Target, bacterial thioredoxin: MSFITTYCSHCFTRNRLPVTHIDTSAKCGRCKALLFSQTPCLGKADNFDTLINSDIPVVVDFWASWCGPCQQFAPVFHEVAHELEPRMRFVKVDTEQQSTIAARYAIRSIPTLMVFKQGKLVNQINGSLPKSMFKQWLEQFMDV

Starting binder, a nanobody (VHH): EVQLVESGGGLVQAGGSLRLSCVASGITISGNYLAWYRQPPGNERDWVATIYGGGTYYADSVKGRFTVSRDNAKNTLYLQMNSLEPEDTATYYCWDLDNRIWGQGTLVTVSS

Predicted complex (target, then binder):
Amino acid sequence: MSFITTYCSHCFTRNRLPVTHIDTSAKCGRCKALLFSQTPCLGKADNFDTLINSDIPVVVDFWASWCGPCQQFAPVFHEVAHELEPRMRFVKVDTEQQSTIAARYAIRSIPTLMVFKQGKLVNQINGSLPKSMFKQWLEQFMDV
Amino acid sequence: EVQLVESGGGLVQAGGSLRLSCVASGITISGNYLAWYRQPPGNERDWVATIYGGGTYYADSVKGRFTVSRDNAKNTLYLQMNSLEPEDTATYYCWDLDNRIWGQGTLVTVSS
């Protein structure tokens, strides 16, 4: 029996659960809300390390309100989050409001997509993708 | 129940104006990230305008012609569309990122 640890979408408490219990009905052990909201979480200075320190792979969309391509991609990111969570976790980081995070990852262009596992960056794309290609790209990281 | 309802679409001549409304119920939209998207017939949904953090932002194709605004007292998001062109023909949707919901859309048809 394999176990994984990941954050709660609502309260960000780390939850440890068997892989056989990872589905959209799972509840957080602390706050009792749905563990997986199937919508992106907002990454901020106070939660970002918790969000990326997940056994379930985490994709992060680095964006800004003034960025036209970021705005164009946003609905695709949200739609895929609804379709794929909890097989992936989805996070958005507003680079204008979270400059420390953007600096840490040397974000030079947006949108930028980064995939993390257990706090480590495992892949990235500078730019965005059409929905089908985005899902296809993410599938290579979903092996649990 | 939380919902967004768009209205104000219709048929208009090129060069004309329309104002779209997006009324929220079950939530307060003050301070939220609110956006307009549009879906031309047979195409993907395109970003139009955003109001967030005291700023407004526009796709290049609509800059200078469209204005997004919010009336907190009426819990309503607006899109003022001036100098309409046939390529503005689309179903227009509002989106609230904070509450993670879309409206059902309102059709705008611009005839030449």

The site spanned the target's helical residues Gly68, Gln71, Gln72, Ala74, Pro75, His78 and Glu79, together with Trp63 and Asp94 in strands and Thr39, Ser65, Trp66 and Gln97 in loops. The nanobody met it with all three CDR loops and with its framework, whose Tyr37, Arg45, Asp46, Trp47 and Trp102 lay along the target's helical stretch from Gly68 to Pro75.

Residues are numbered sequentially along each chain, without an antibody numbering scheme. Every structure and outcome here was computed, and nothing was measured. Each design was made from the baseline, the best binder up to that point.

## Design 1: Positions 57 and 97

With Tyr57→Lys/Leu97→Tyr, predicted affinity decreased relative to the starting baseline. Tyr57 in CDR2 had rested against the target's Ser65 and Trp66, and Leu97 in CDR3 against its His78. The variant could not be placed reliably on the target, so neither the new charge nor the added bulk could be singled out.

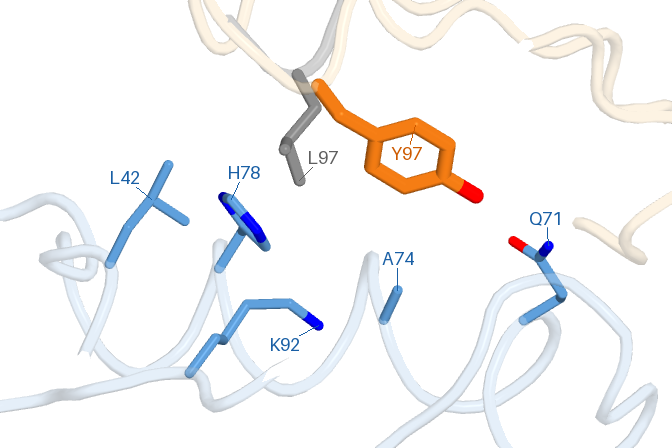
Leu97→Tyr is overlaid on the baseline pose near the target's His78 and Lys92, with the old side chain gray, the new one orange and target residues blue. The close-ups each come from a single predicted structure, whose polar contacts are dashed; some don't hold up in repeat predictions, and the text doesn't count them.

## Design 2: Position 52

Modelled engagement of the target waned with Tyr52→Phe. This CDR2 tyrosine had both touched and hydrogen-bonded to the target's Gln97. Phenylalanine kept the ring but lacked the hydroxyl, and no dependable pose emerged, suggesting that this polar patch needed a hydrogen-bonding partner.

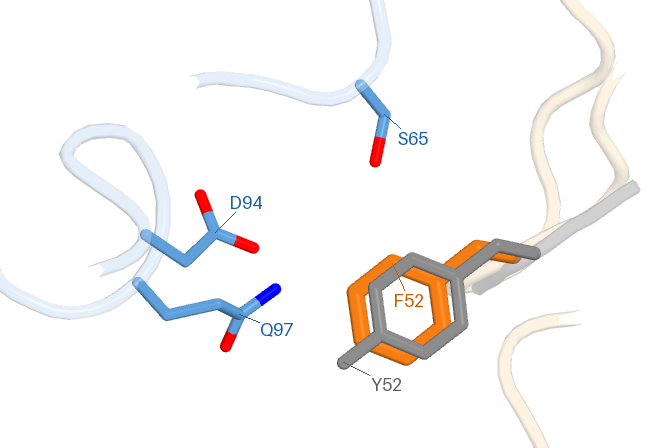
Tyr52→Phe is shown with the target's Ser65, Asp94 and Gln97.

## Design 3: Position 57

For Tyr57→Thr, the model expected binding to fall. The binding mode became uncertain. Short, branched threonine may have been unable to cover the target's Ser65 and Trp66 as tyrosine had.

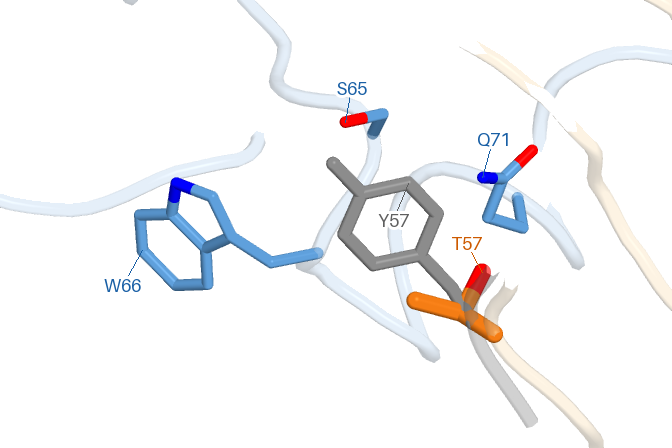
Tyr57→Thr is shown with the target's Ser65, Trp66 and Gln71.

## Design 4: Position 57

The Tyr57→Phe variant was predicted to bind more weakly than the baseline, and its position on the target was unresolved. A ring alone evidently did not suffice beside the target's Ser65 and Trp66. The hydroxyl may have mattered, although it had shown no hydrogen bond to the target in the baseline.

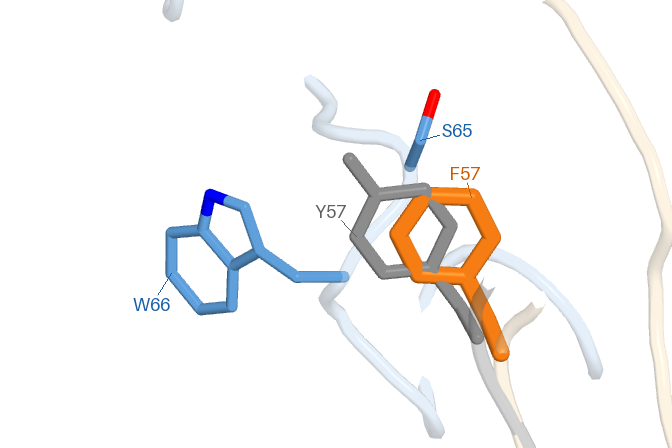
Tyr57→Phe is shown with the target's Ser65 and Trp66.

## Design 5: Positions 33 and 100

Tyr33→Ile/Arg100→Leu made the binder less sticky in the prediction. Tyr33 in CDR1 had lain against the target's Trp63 and Gln71, hydrogen-bonding to the latter. Arg100 in CDR3 had hydrogen-bonded to the target's Thr39 and the backbone of Pro40. Neither aliphatic replacement could supply such bonds, and no reliable complex was obtained.

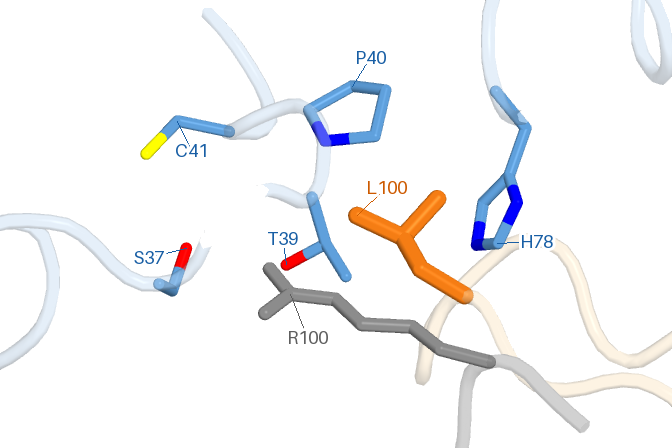
Arg100→Leu is shown with the target's Thr39, Pro40 and His78.

## Design 6: Positions 50 and 52

Computed affinity decreased following Thr50→Ile/Tyr52→Phe, and the pose was uncertain. These CDR2 edits removed the hydroxyls that had bonded to the target's Gln71 and Gln97, respectively. Because Phe52 had been unfavorable alone, the result said little about Ile50.

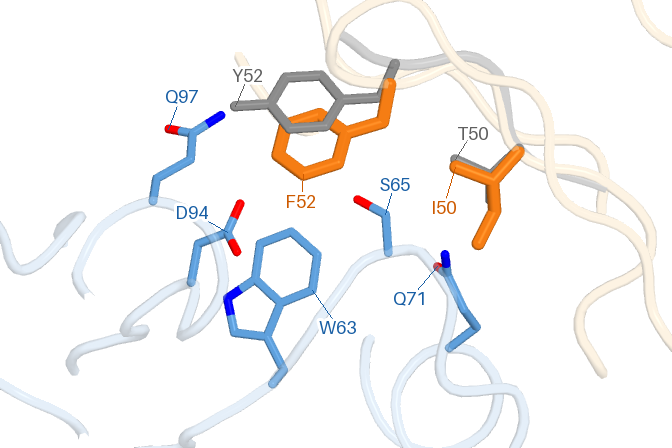
Thr50→Ile/Tyr52→Phe is overlaid on the baseline pose near the target's Gln71 and Gln97.

## Design 7: Positions 33 and 97

The Tyr33→Arg/Leu97→Tyr variant was predicted to engage the target less well. A flexible cation replaced the ring beside the target's Trp63 and Gln71, while a larger residue replaced the leucine at its His78. With no trustworthy pose, either edit could have been responsible.

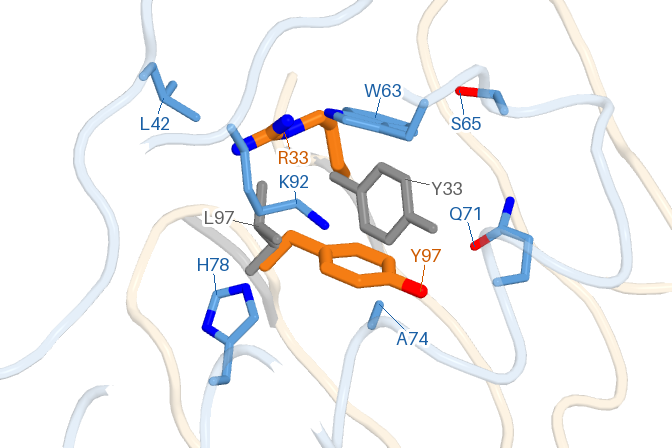
Tyr33→Arg/Leu97→Tyr is overlaid on the baseline pose near the target's Trp63, Gln71 and His78.

## Design 8: Positions 97 and 100

For Leu97→Gly/Arg100→Phe, the model expected binding to rise. Gly97 only grazed the target's His78, where leucine had rested. Phe100 gave up arginine's hydrogen bonds and instead lay against the target's Thr39, Pro40 and His78. Removing one side chain may have let CDR3 settle with the other against the histidine, but the contributions were not separated. This design became the baseline.

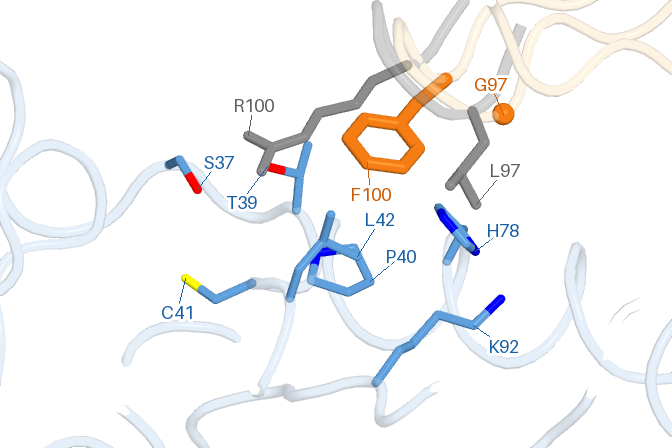
Leu97→Gly/Arg100→Phe is shown with the target's Thr39, Pro40 and His78.

## Design 9: Positions 33 and 52

The Tyr33→Arg/Tyr52→Arg variant was predicted to bind far more weakly than the new baseline. Tyr33 had retained its contact with the target's Trp63 and its bond to Gln71, whereas Tyr52 had only brushed the target's Trp63, Ser65, Asp94 and Gln97. The variant had no well-defined pose. Losing both rings and placing two positive charges close together were plausible causes.

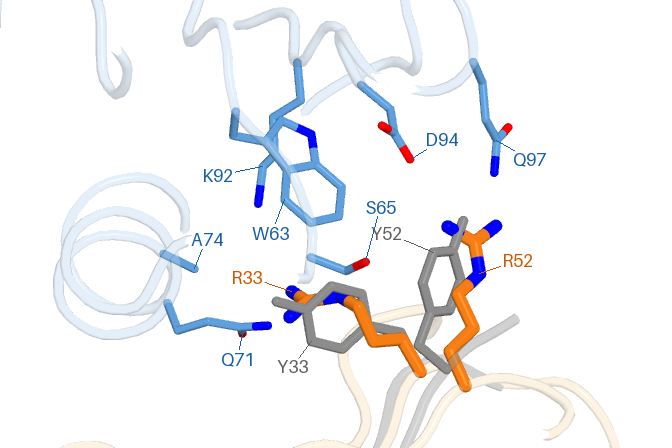
Tyr33→Arg/Tyr52→Arg is overlaid on the baseline pose near the target's Trp63, Gln71 and Asp94.

## Design 10: Positions 50 and 52

Thr50→Asp/Tyr52→Val left the binder much less sticky in the model, with no reliable placement. Thr50 had both touched and hydrogen-bonded to the target's Gln71. Aspartate could accept a hydrogen bond, but its charge may have been costly to bury, and valine lacked tyrosine's reach and hydroxyl.

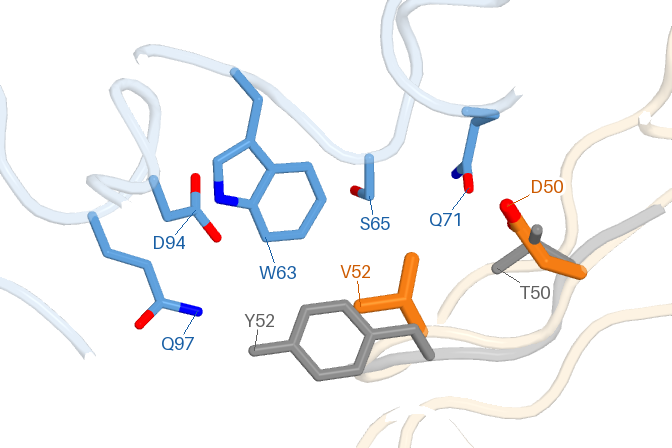
Thr50→Asp/Tyr52→Val is overlaid on the baseline pose near the target's Trp63, Gln71 and Gln97.

## Design 11: Positions 97 and 100

Predicted affinity decreased sharply following Gly97→Leu/Phe100→Gln. Leucine returned beside the target's His78, and a polar amide replaced the ring that had covered its Thr39, Pro40 and His78. The pose became uncertain. The result fitted a preference for glycine at binder position 97, without isolating it.

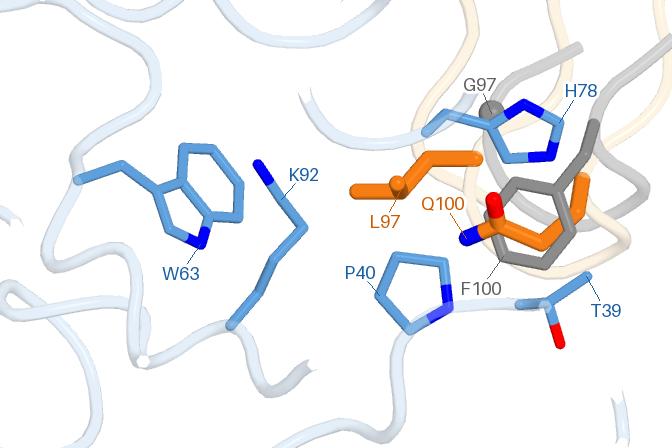
Gly97→Leu/Phe100→Gln is shown with the target's Thr39, Pro40 and His78.

## Design 12: Positions 57 and 95

Modelled engagement waned greatly with Tyr57→Trp/Trp95→Leu, and the complex could not be placed with confidence. Trp95 in CDR3 had covered the target's Ala74 and His78, and leucine offered less surface. The bulkier Trp57 may also have fitted poorly against the target's Ser65 and Trp66.

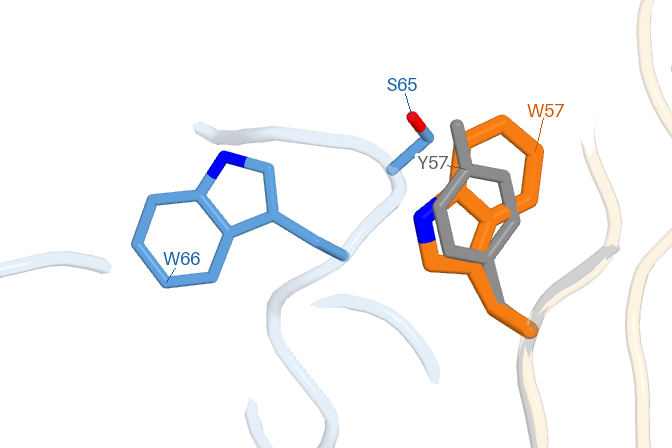
Tyr57→Trp is overlaid on the baseline pose near the target's Ser65 and Trp66.

## Design 13: Position 97

For Gly97→Glu, the model expected binding to fall. Where glycine had hardly met the target, glutamate leaned on its His78 and formed a salt bridge with its Lys92. The binder's Phe100 also reached the target's Glu79, but its Trp95 lost contact with the target's Ala74. The new contacts apparently did not repay the cost of desolvating a charge or rearranging CDR3.

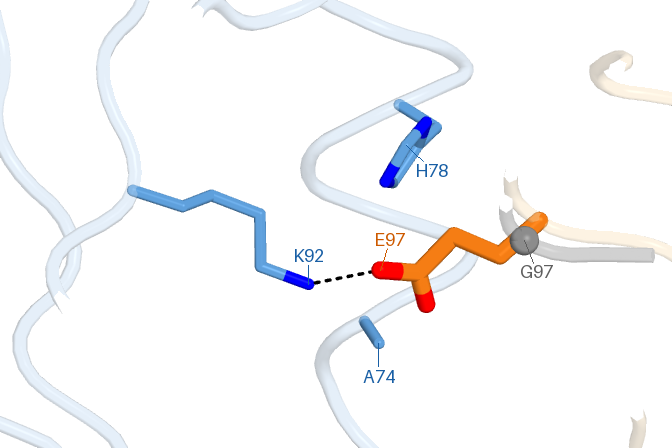
Gly97→Glu is shown with the target's Ala74, His78 and Lys92.

## Design 14: Position 32

The Asn32→Asp variant was predicted to bind far more tightly than the baseline. Neither residue at this CDR1 position made a persistent target contact. Elsewhere, the binder's Tyr52 came to rest against the target's Ser65, and its Tyr57 hydrogen-bonded to the same serine. An indirect effect on loop shape or electrostatics was possible, but the contacts did not explain so large a gain. This design became the baseline.

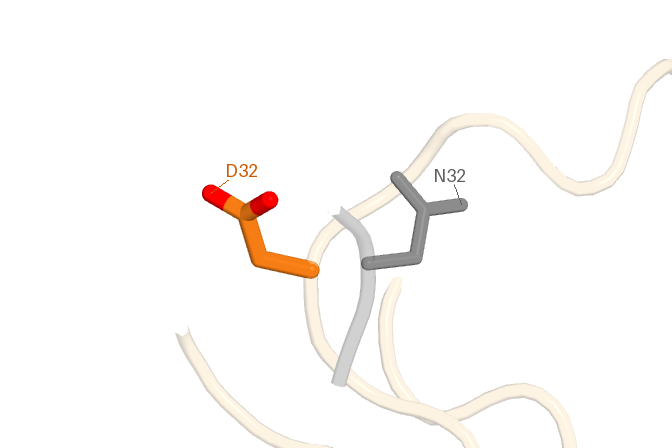
Asn32→Asp is shown, with no target residue close enough to be drawn.

## Design 15: Positions 57 and 100

Tyr57→Gln/Phe100→Gly made the binder much stickier in the prediction. Gln57 kept contact with the target's Ser65 and Trp66, though without tyrosine's hydrogen bond to the serine. Gly100 merely skimmed the target's His78, where phenylalanine had covered both that residue and Thr39. The binder's Tyr52 gained contact with the target's Asp94.

Neither replaced ring was therefore indispensable in this setting. Glutamine may have offered a suitable mix of reach and neutral polarity, and glycine may have freed CDR3, but neither edit was tested alone. This design became the baseline.

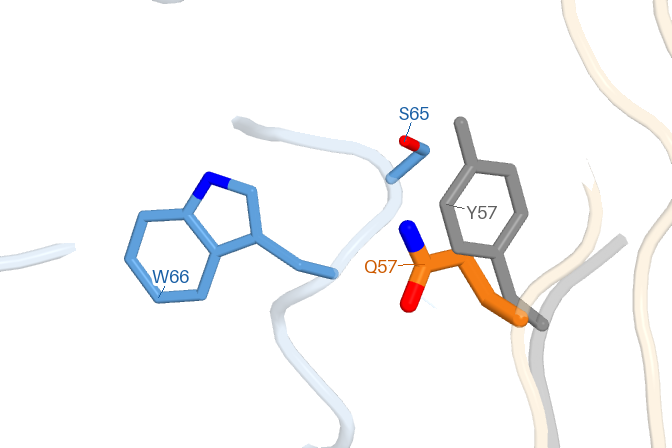
Tyr57→Gln is shown with the target's Ser65 and Trp66.

## Design 16: Positions 33 and 98

Computed affinity decreased steeply following Tyr33→Val/Asp98→Gln. Tyr33 had touched the target's Trp63 and bonded to its Gln71, whereas valine made no lasting contact. Position 98 in CDR3 only brushed the target's His78, before and after.

The binder's Tyr37 and Thr50 also lost their packing against the target's Gln71, and its Tyr52 left the target's Trp63 while gaining a hydrogen bond to Ser65. These changes pointed toward the missing tyrosine, although a role for the lost charge at position 98 was not excluded.

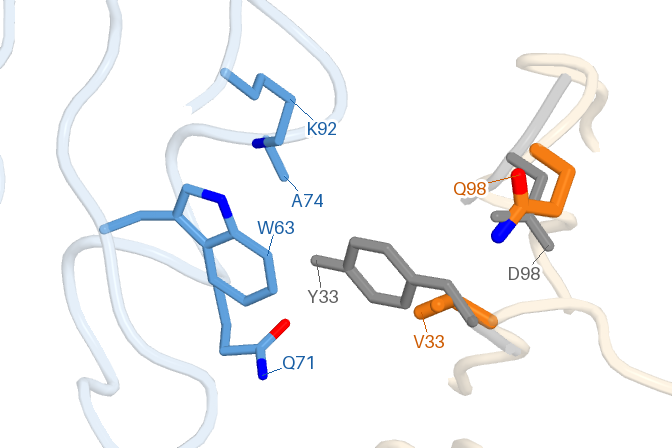
Tyr33→Val/Asp98→Gln is shown with the target's Trp63, Gln71, Ala74 and Lys92.

## The resulting binder

Design 15 was the best overall. It carried Asn32→Asp/Tyr57→Gln/Leu97→Gly/Arg100→Gly, had a confidently modelled interface, and was predicted to bind far better than the starting nanobody.

Final sequence: EVQLVESGGGLVQAGGSLRLSCVASGITISGDYLAWYRQPPGNERDWVATIYGGGTQYADSVKGRFTVSRDNAKNTLYLQMNSLEPEDTATYYCWDGDNGIWGQGTLVTVSS

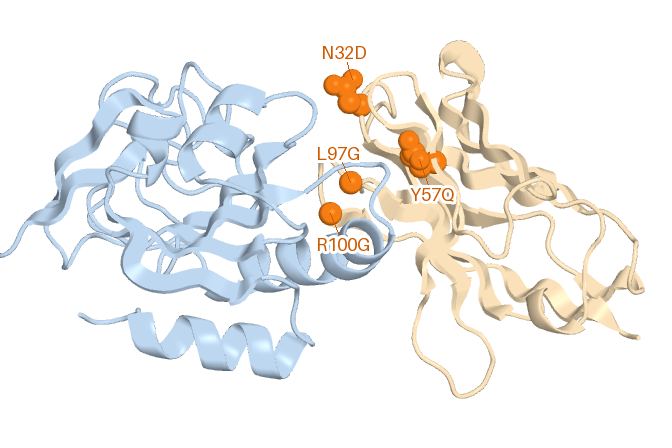
The final complex is shown with the target pale blue, the binder pale orange and the side chains that differ from the start as orange spheres.

The predictions favored a binder that surrounded the target's Gln71 with hydrogen-bonding partners: Tyr33 and Thr50, with Tyr37 bonding to its backbone. The binder's Tyr33 also covered the target's Trp63, while its Trp47, Trp95 and Trp102 supplied broad aromatic surfaces along the target's Gly68, Gln71, Ala74, Pro75 and His78. The backbones of binder residues Arg45 and Trp47 bonded to the target's Gln72. Of these binder positions, 37, 45, 47 and 102 were never varied, and 33, 50 and 95 were changed only in paired edits, always unfavorably.

Toward the target's Ser65 and Asp94, the predictions favored tyrosine at binder position 52, which ended up hydrogen-bonded to the aspartate. Position 57 suited a neutral polar side chain long enough to lie along the target's Ser65 and Trp66, either tyrosine or glutamine. Near the target's His78, the best design used glycine at positions 97 and 100, with the Gly97 backbone bonding to the histidine. Aspartate was favored at binder position 32 despite making no steady contact.

The predictions argued against replacing Tyr33, removing the hydroxyl from Tyr52, or adding a charged side chain at binder position 97, even one that formed a salt bridge.